Side-chain changes in a minibinder against a BrnT family toxin

The target is a BrnT family toxin from Alphaproteobacteria.

Target sequence: MKILWDEHKRVVNLEAHGLDFADLDGAYFESAVIRPSYSGRYLAFGRLNADAVAVVFKPLGREAISVISLRPANRRERELFDG

Starting binder: QNKYKSKAEVQKTVDIIADTFFMYMGNKKWIKEMKSLISLAKTLAEEYGNQPFLNRYHFIKKEFDEEYWGQ

Modelled complex:
Amino acid sequence: MKILWDEHKRVVNLEAHGLDFADLDGAYFESAVIRPSYSGRYLAFGRLNADAVAVVFKPLGREAISVISLRPANRRERELFDG
Amino acid sequence: QNKYKSKAEVQKTVDIIADTFFMYMGNKKWIKEMKSLISLAKTLAEEYGNQPFLNRYHFIKKEFDEEYWGQ
């Protein structure tokens, strides 16, 4: 699986949340709780290193995704995967 | 001819609005920017009378209100 993004989105997201799309990997998405969202996007909730994070992404065919946002998970979102 | 009247152009615009909104979501520092996107969606819905703009307005407004209690 390839993890892709628009560089403009990466820069804005890093400024907004202090989190870098480049730190995402396949292991995060393999273990995340994933829900459908808007317009063919999906919302993933899981742990990236020590951080509980939420990711909005869009599939690009079978073997790639485009990352749209990466932010800290809120309390309700943490309950989806931490219980 | 307005570019926002074609189905493809409308869908692209509603996707950009939501993608941008969720780039800001989750940080109170960016509440002003999120409110601006909600207002833009409402203005486009009023100007073009398009259901997709109205649906997008309601969607991101609902997400904003649930997170920030209408701030």

All structures and binding effects described here are computed predictions, and none has been measured.

1. The first candidate puts arginine in place of binder Phe22, which rests against target Tyr38, and tyrosine in place of Glu67, which hydrogen-bonds to target Asn74. With both in place, predicted binding falls, so the starting binder remains the reference, the best design so far. No reliable bound arrangement emerges to show which change is responsible.

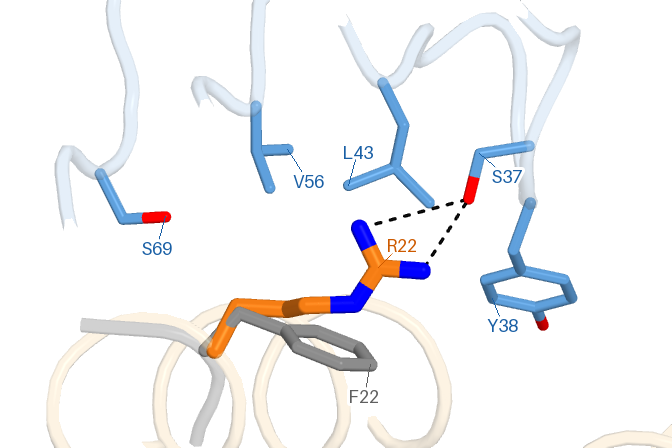
Arginine in place of Phe22, with the old side chain gray, the new one orange, and target residues including Tyr38 and Val56 blue. Throughout, dashed lines are the polar contacts of just the one model drawn; some don't hold up in repeat predictions, and the text doesn't count them.

2. Glutamine replaces binder Asp19, which forms a salt bridge with target Arg41, hydrogen-bonds to target Tyr38 and touches target Ile68. With glutamine, the binder is predicted to bind less tightly. Its placement is uncertain, but losing the charge that pairs with Arg41 is a plausible cause.

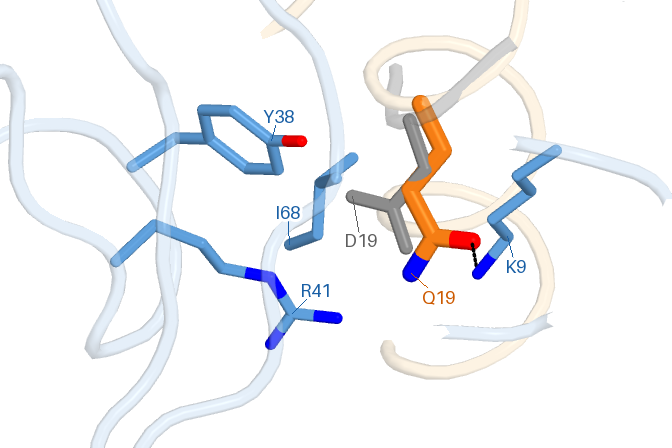
Glutamine in place of Asp19, near target Tyr38 and Arg41.

3. Lysine replaces binder Met25, which grazes the target's His17 and Arg71, and threonine replaces Arg56, which hydrogen-bonds to target Ser39. Together the changes increase predicted affinity, and both enter the reference. Lys25 forms a salt bridge with target Glu77, though it lies near the like-charged Arg71, while Thr56 makes no lasting contact. The new charge pair may help, but neither change is tested alone.

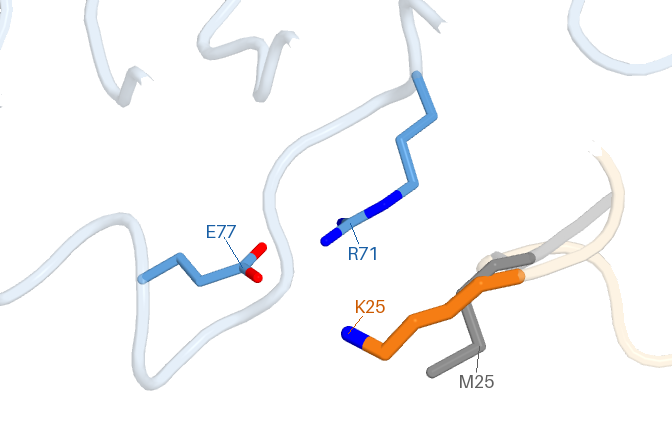
Lysine in place of Met25, near target Arg71 and Glu77.

4. This candidate has isoleucine in place of Met23 and proline in place of Trp69. Met23 lies against the target's Lys9 and Val12 and has a backbone hydrogen bond with its His17, whereas Trp69 has no regular target partner. For predicted binding the pair is beneficial, and both are kept. Ile23 retains those contacts and adds target Asn13, binder Asp19 now touches Lys9, and Pro69 stays unengaged. A closer fit to the target helix is plausible, though the proline may also contribute.

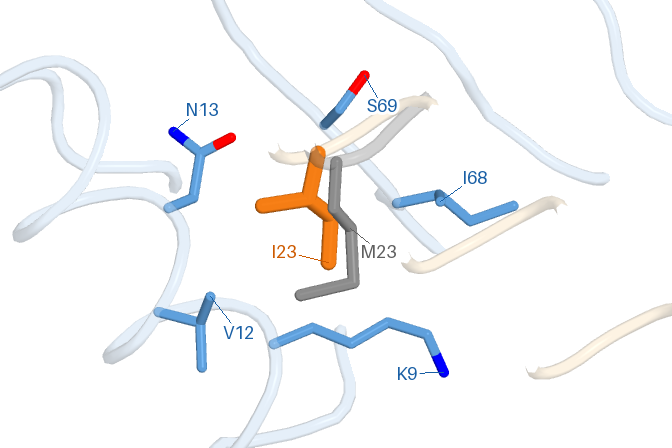
Isoleucine in place of Met23, near target Lys9, Val12 and Asn13.

5. Glutamate replaces binder Asp19, the partner of the target's Arg41 and Tyr38, and aspartate replaces Lys25, which sits near target Arg71. In the prediction, this candidate looks like a far worse binder than the reference. It has no dependable bound structure. Glutamate keeps the charge but may be too long for the site, and the charge reversal at position 25 could also matter.

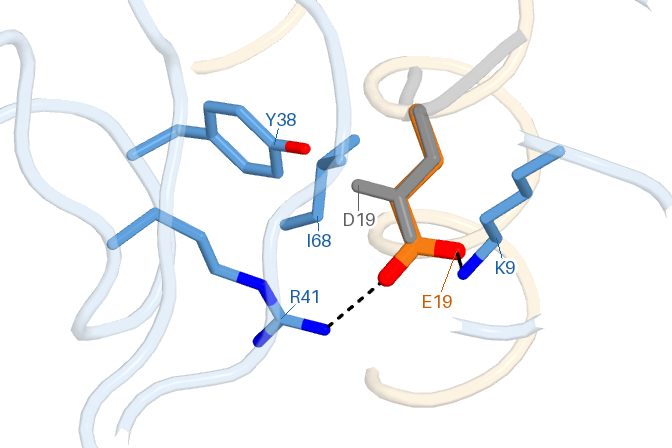
Glutamate in place of Asp19, near target Tyr38 and Arg41.

6. Valine goes in place of binder Ile23, which touches the target's Lys9, Val12 and Asn13. Against the reference, this candidate loses on predicted affinity. Val23 keeps the other contacts but no longer reaches Lys9, suggesting that isoleucine's extra carbon fills useful space.

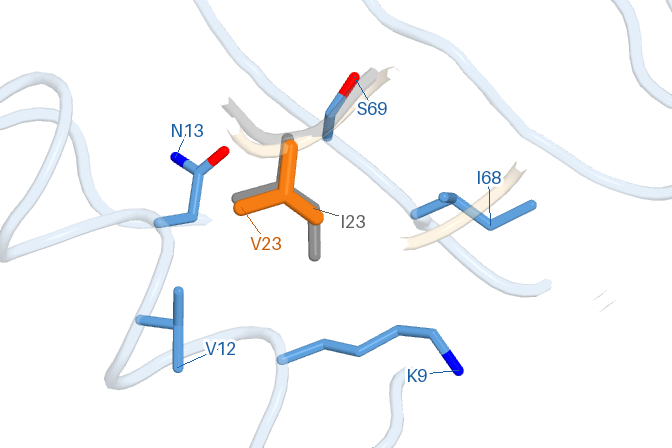
Valine in place of Ile23, near target Lys9, Val12 and Asn13.

7. Valine replaces binder Phe22, which leans on target Tyr38 and has a backbone hydrogen bond with target Ser69. With valine in place, predicted binding rises sharply, and this becomes the reference. Val22 gives up the hydrogen bond but touches target Val56 as well as Tyr38. A compact side chain probably settles against these target strands more easily than a bulky ring.

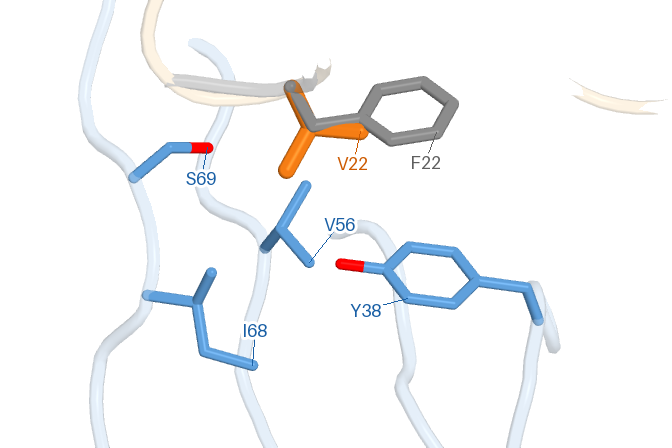
Valine in place of Phe22, near target Tyr38 and Val56.

8. Valine replaces binder Trp30, which lies on target Ala16, and threonine replaces Glu67, the hydrogen-bond partner of target Asn74. With these changes, the binder is expected to bind much less tightly. Neither new residue holds a target contact, and binder Asn27 loses its hydrogen bond to the Ala16 backbone. These losses seem to outweigh new packing by binder Tyr24 and a renewed salt bridge from binder Lys25 to target Glu77.

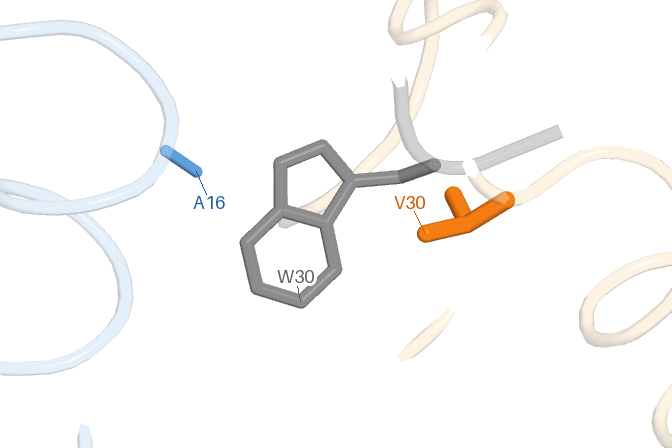
Valine in place of Trp30, near target Ala16.

9. Glutamate replaces binder Val22, which touches the target's Tyr38 and Val56, and alanine replaces Trp30, which touches target Ala16. The changes leave predicted affinity about the same, and the reference stands. Glu22 keeps Val56 and gains a backbone hydrogen bond with target Ser69, while Ala30 loses touch with the target. Elsewhere, binder Asp15 and Ala18 lose contacts as binder Asp19, Pro52 and Asn55 gain them, so the effects may cancel.

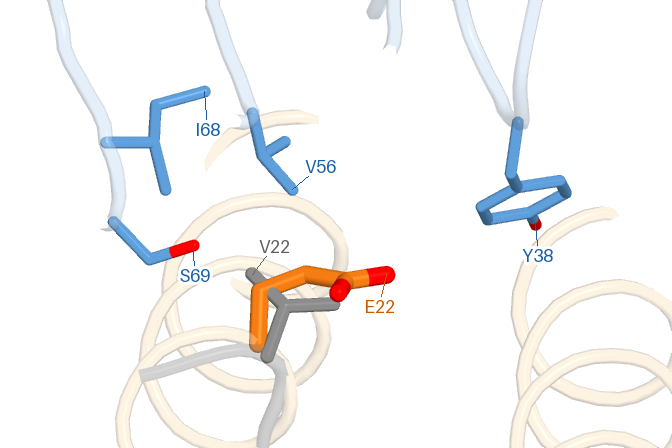
Glutamate in place of Val22, near target Tyr38, Val56 and Ser69.

10. Leucine goes in place of binder Trp30, the loop residue resting on target Ala16. For modelled binding the change is beneficial, and it joins the reference. Leu30 only brushes Ala16, so the contacts do not explain the gain.

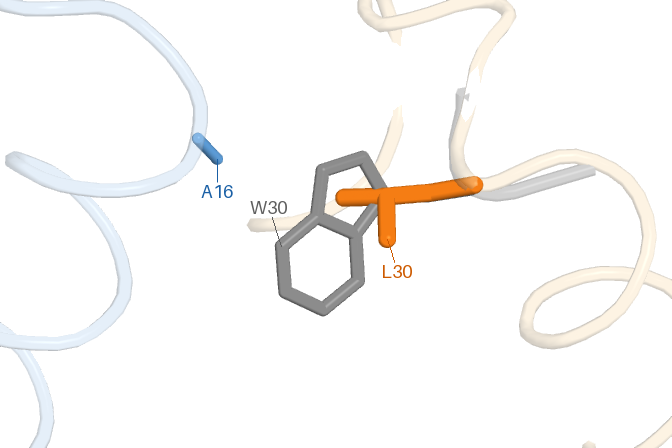
Leucine in place of Trp30, near target Ala16.

11. Histidine replaces binder Lys25, near target Arg71, and isoleucine replaces Phe59, which presses against target Tyr38. As modelled, this candidate looks like a much poorer binder than the reference. His25 makes only glancing contact with the target's His17 and Arg71, and Ile59 no longer holds Tyr38. Either the lost charge or the lost packing could be responsible.

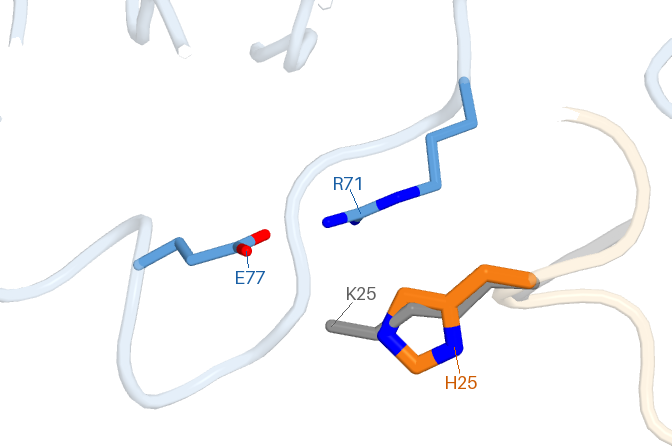
Histidine in place of Lys25, near target Arg71 and Glu77.

12. Serine replaces binder Gln11, which hydrogen-bonds to target Ser39, and leucine replaces Ala18, which touches target Tyr38. Against the reference, the candidate roughly ties on predicted affinity and is not kept. Ser11 loses the hydrogen bond, and Leu18 lies on Tyr38 while binder Asp19 stops packing there. Binder Glu66 gains a backbone hydrogen bond with target Arg76, which may offset the losses.

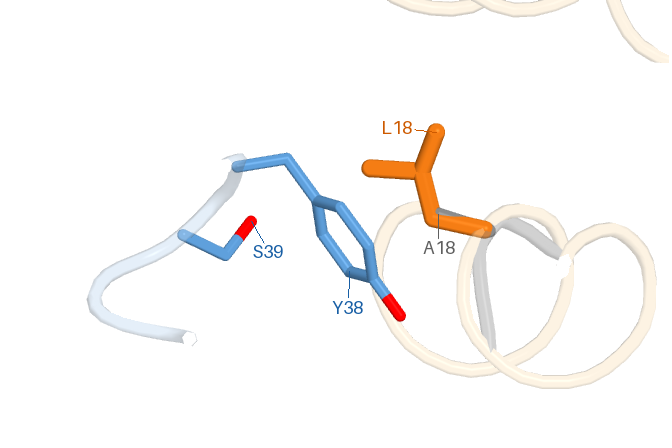
Leucine in place of Ala18, near target Tyr38 and Ser39.

13. Valine goes in place of binder Phe59, a packing partner of target Tyr38. With valine in place, predicted binding stays about level, and the reference is unchanged. Val59 still touches Tyr38, so an aromatic ring appears dispensable here.

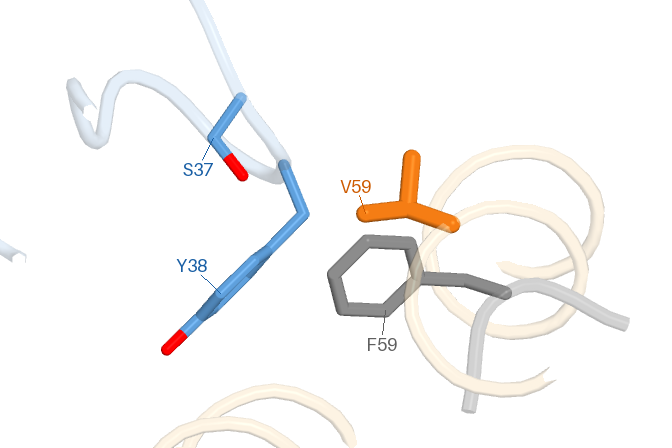
Valine in place of Phe59, near target Ser37 and Tyr38.

14. Tyrosine replaces binder Glu67, which hydrogen-bonds to target Asn74. With tyrosine, the binder is predicted to bind about as tightly, and Glu67 stays. Tyr67 lies against Asn74, apparently trading a hydrogen bond for packing. This points toward Arg22 as the first candidate's problem, although the surrounding sequence now differs.

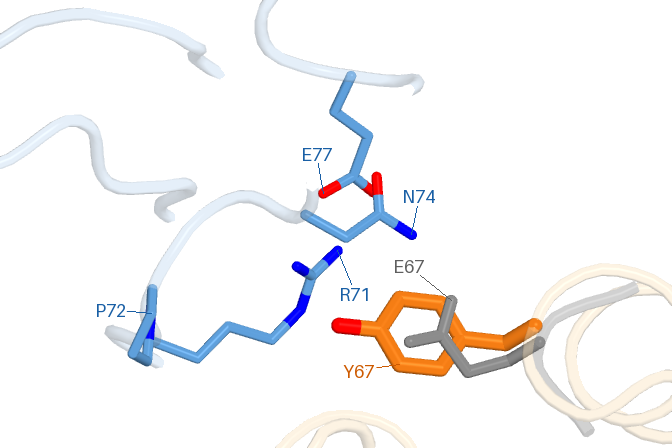
Tyrosine in place of Glu67, near target Pro72 and Asn74.

15. Methionine replaces binder Asp19, which pairs with target Arg41, hydrogen-bonds to target Tyr38 and touches the target's Lys9 and Ile68. The change greatly decreases predicted affinity. The binder cannot be placed with confidence, but methionine's uncharged, greasy side chain presumably supplies neither polar interaction.

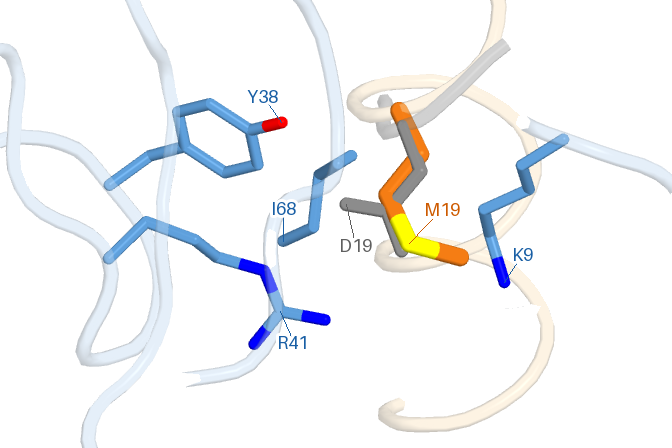
Methionine in place of Asp19, near target Tyr38 and Arg41.

16. Lysine goes in place of binder Tyr24, which only skims the target's Val12 and His17. For predicted binding, the change is harmful. Lys24 retains only the faint His17 contact. So small a difference explains little, though the tyrosine might help support the binder's own fold.

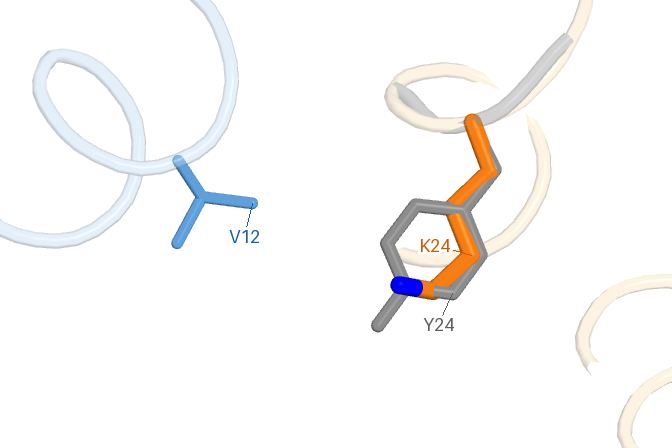
Lysine in place of Tyr24, near target Val12.

17. Asparagine replaces binder Asp19, the salt-bridge partner of target Arg41, and tyrosine replaces Phe59, which rests on target Tyr38. In the prediction, this candidate looks far weaker than the reference. Asn19 hydrogen-bonds to Arg41 but loses the salt bridge and its Tyr38 contacts, and binder Val22 also leaves Tyr38. Tyr59 keeps its packing and adds a hydrogen bond to target Ser37. Given the other changes at position 19, losing aspartate is the likelier cause.

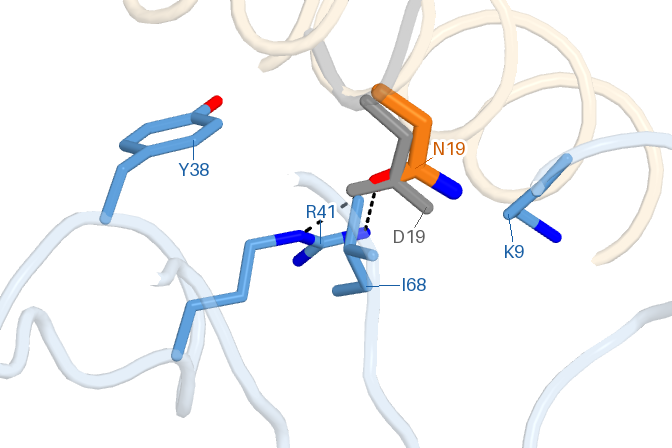
Asparagine in place of Asp19, near target Tyr38 and Arg41.

18. Aspartate goes in place of binder Ala18, which sits against target Tyr38. Against the reference, this candidate loses heavily on predicted affinity. Asp18 still touches Tyr38, while binder Asp19 stops packing on it and gains a salt bridge with target Lys9. Shielding a charged group from water beside the aromatic ring is probably costly.

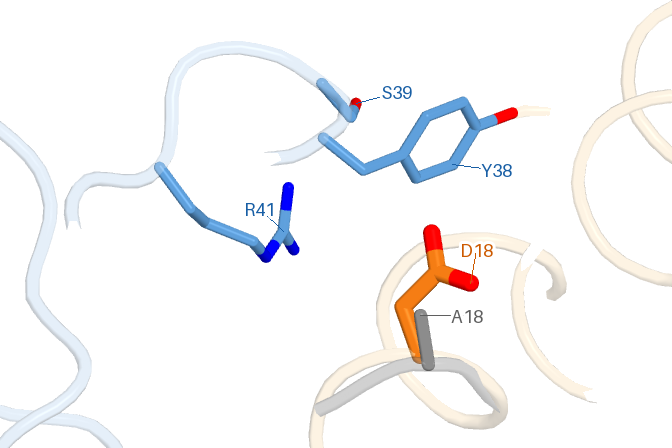
Aspartate in place of Ala18, near target Tyr38, Ser39 and Arg41.

19. Serine replaces binder Asn27, which hydrogen-bonds to the backbone of target Ala16, and glutamate replaces Phe59, which touches target Tyr38. With both in place, predicted binding falls steeply. Ser27 loses the hydrogen bond. Glu59 remains against Tyr38, but binder Asp19 loses its packing and hydrogen bond there. New contacts elsewhere do not appear to compensate, and either change could be at fault.

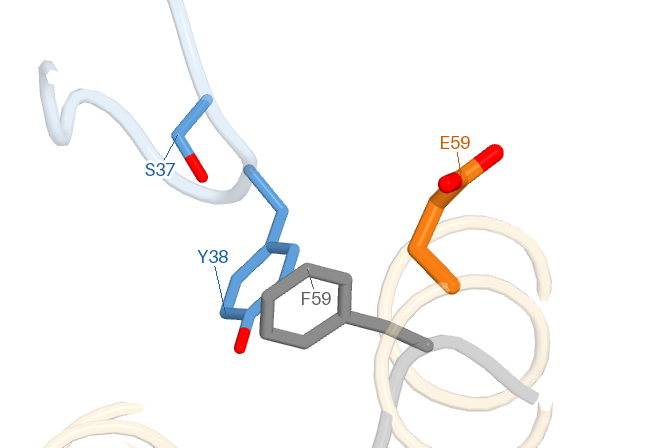
Glutamate in place of Phe59, near target Ser37 and Tyr38.

The best design is candidate 10, which carries Val22, Ile23, Lys25, Leu30, Thr56 and Pro69. Its interface is confidently modelled, and it is predicted to bind far better than the start.

Final binder: QNKYKSKAEVQKTVDIIADTFVIYKGNKKLIKEMKSLISLAKTLAEEYGNQPFLNTYHFIKKEFDEEYPGQ

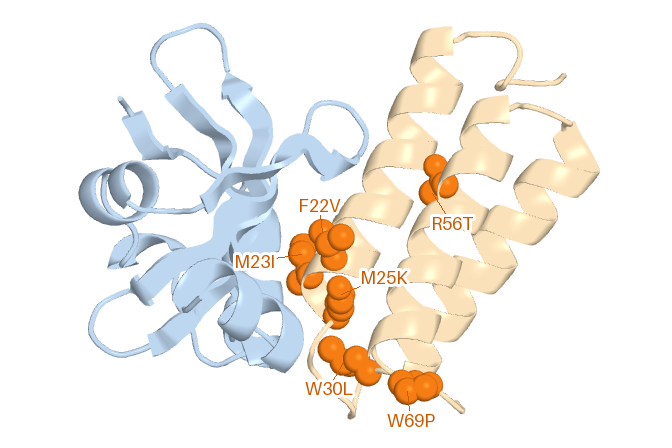
The final complex, with the target pale blue, the binder pale orange and side chains that differ from the start as orange spheres.

The predictions favor an interface carried mainly by the binder's first helix. Aspartate at position 19 engages the target's Arg41 and Tyr38, and every candidate that replaces it fares worse. Binder Asp15 also pairs with Arg41 but is never varied. Compact valine is strongly preferred to phenylalanine at 22, against the target's Tyr38 and Val56. At 23, isoleucine is preferred to the shorter valine, spanning the target's Lys9, Val12 and Asn13.

Around target Tyr38, the predictions favor nonpolar binder side chains: alanine or possibly leucine at 18, and phenylalanine or valine at 59. They also favor binder Tyr24 and Leu30 despite their faint contacts, while support for Lys25 and Asn27 comes only from paired changes. Position 67 accepts glutamate or tyrosine. The changes to avoid are replacing Asp19, putting aspartate at 18 or lysine at 24 and, less certainly, putting arginine at 22 or glutamate at 59.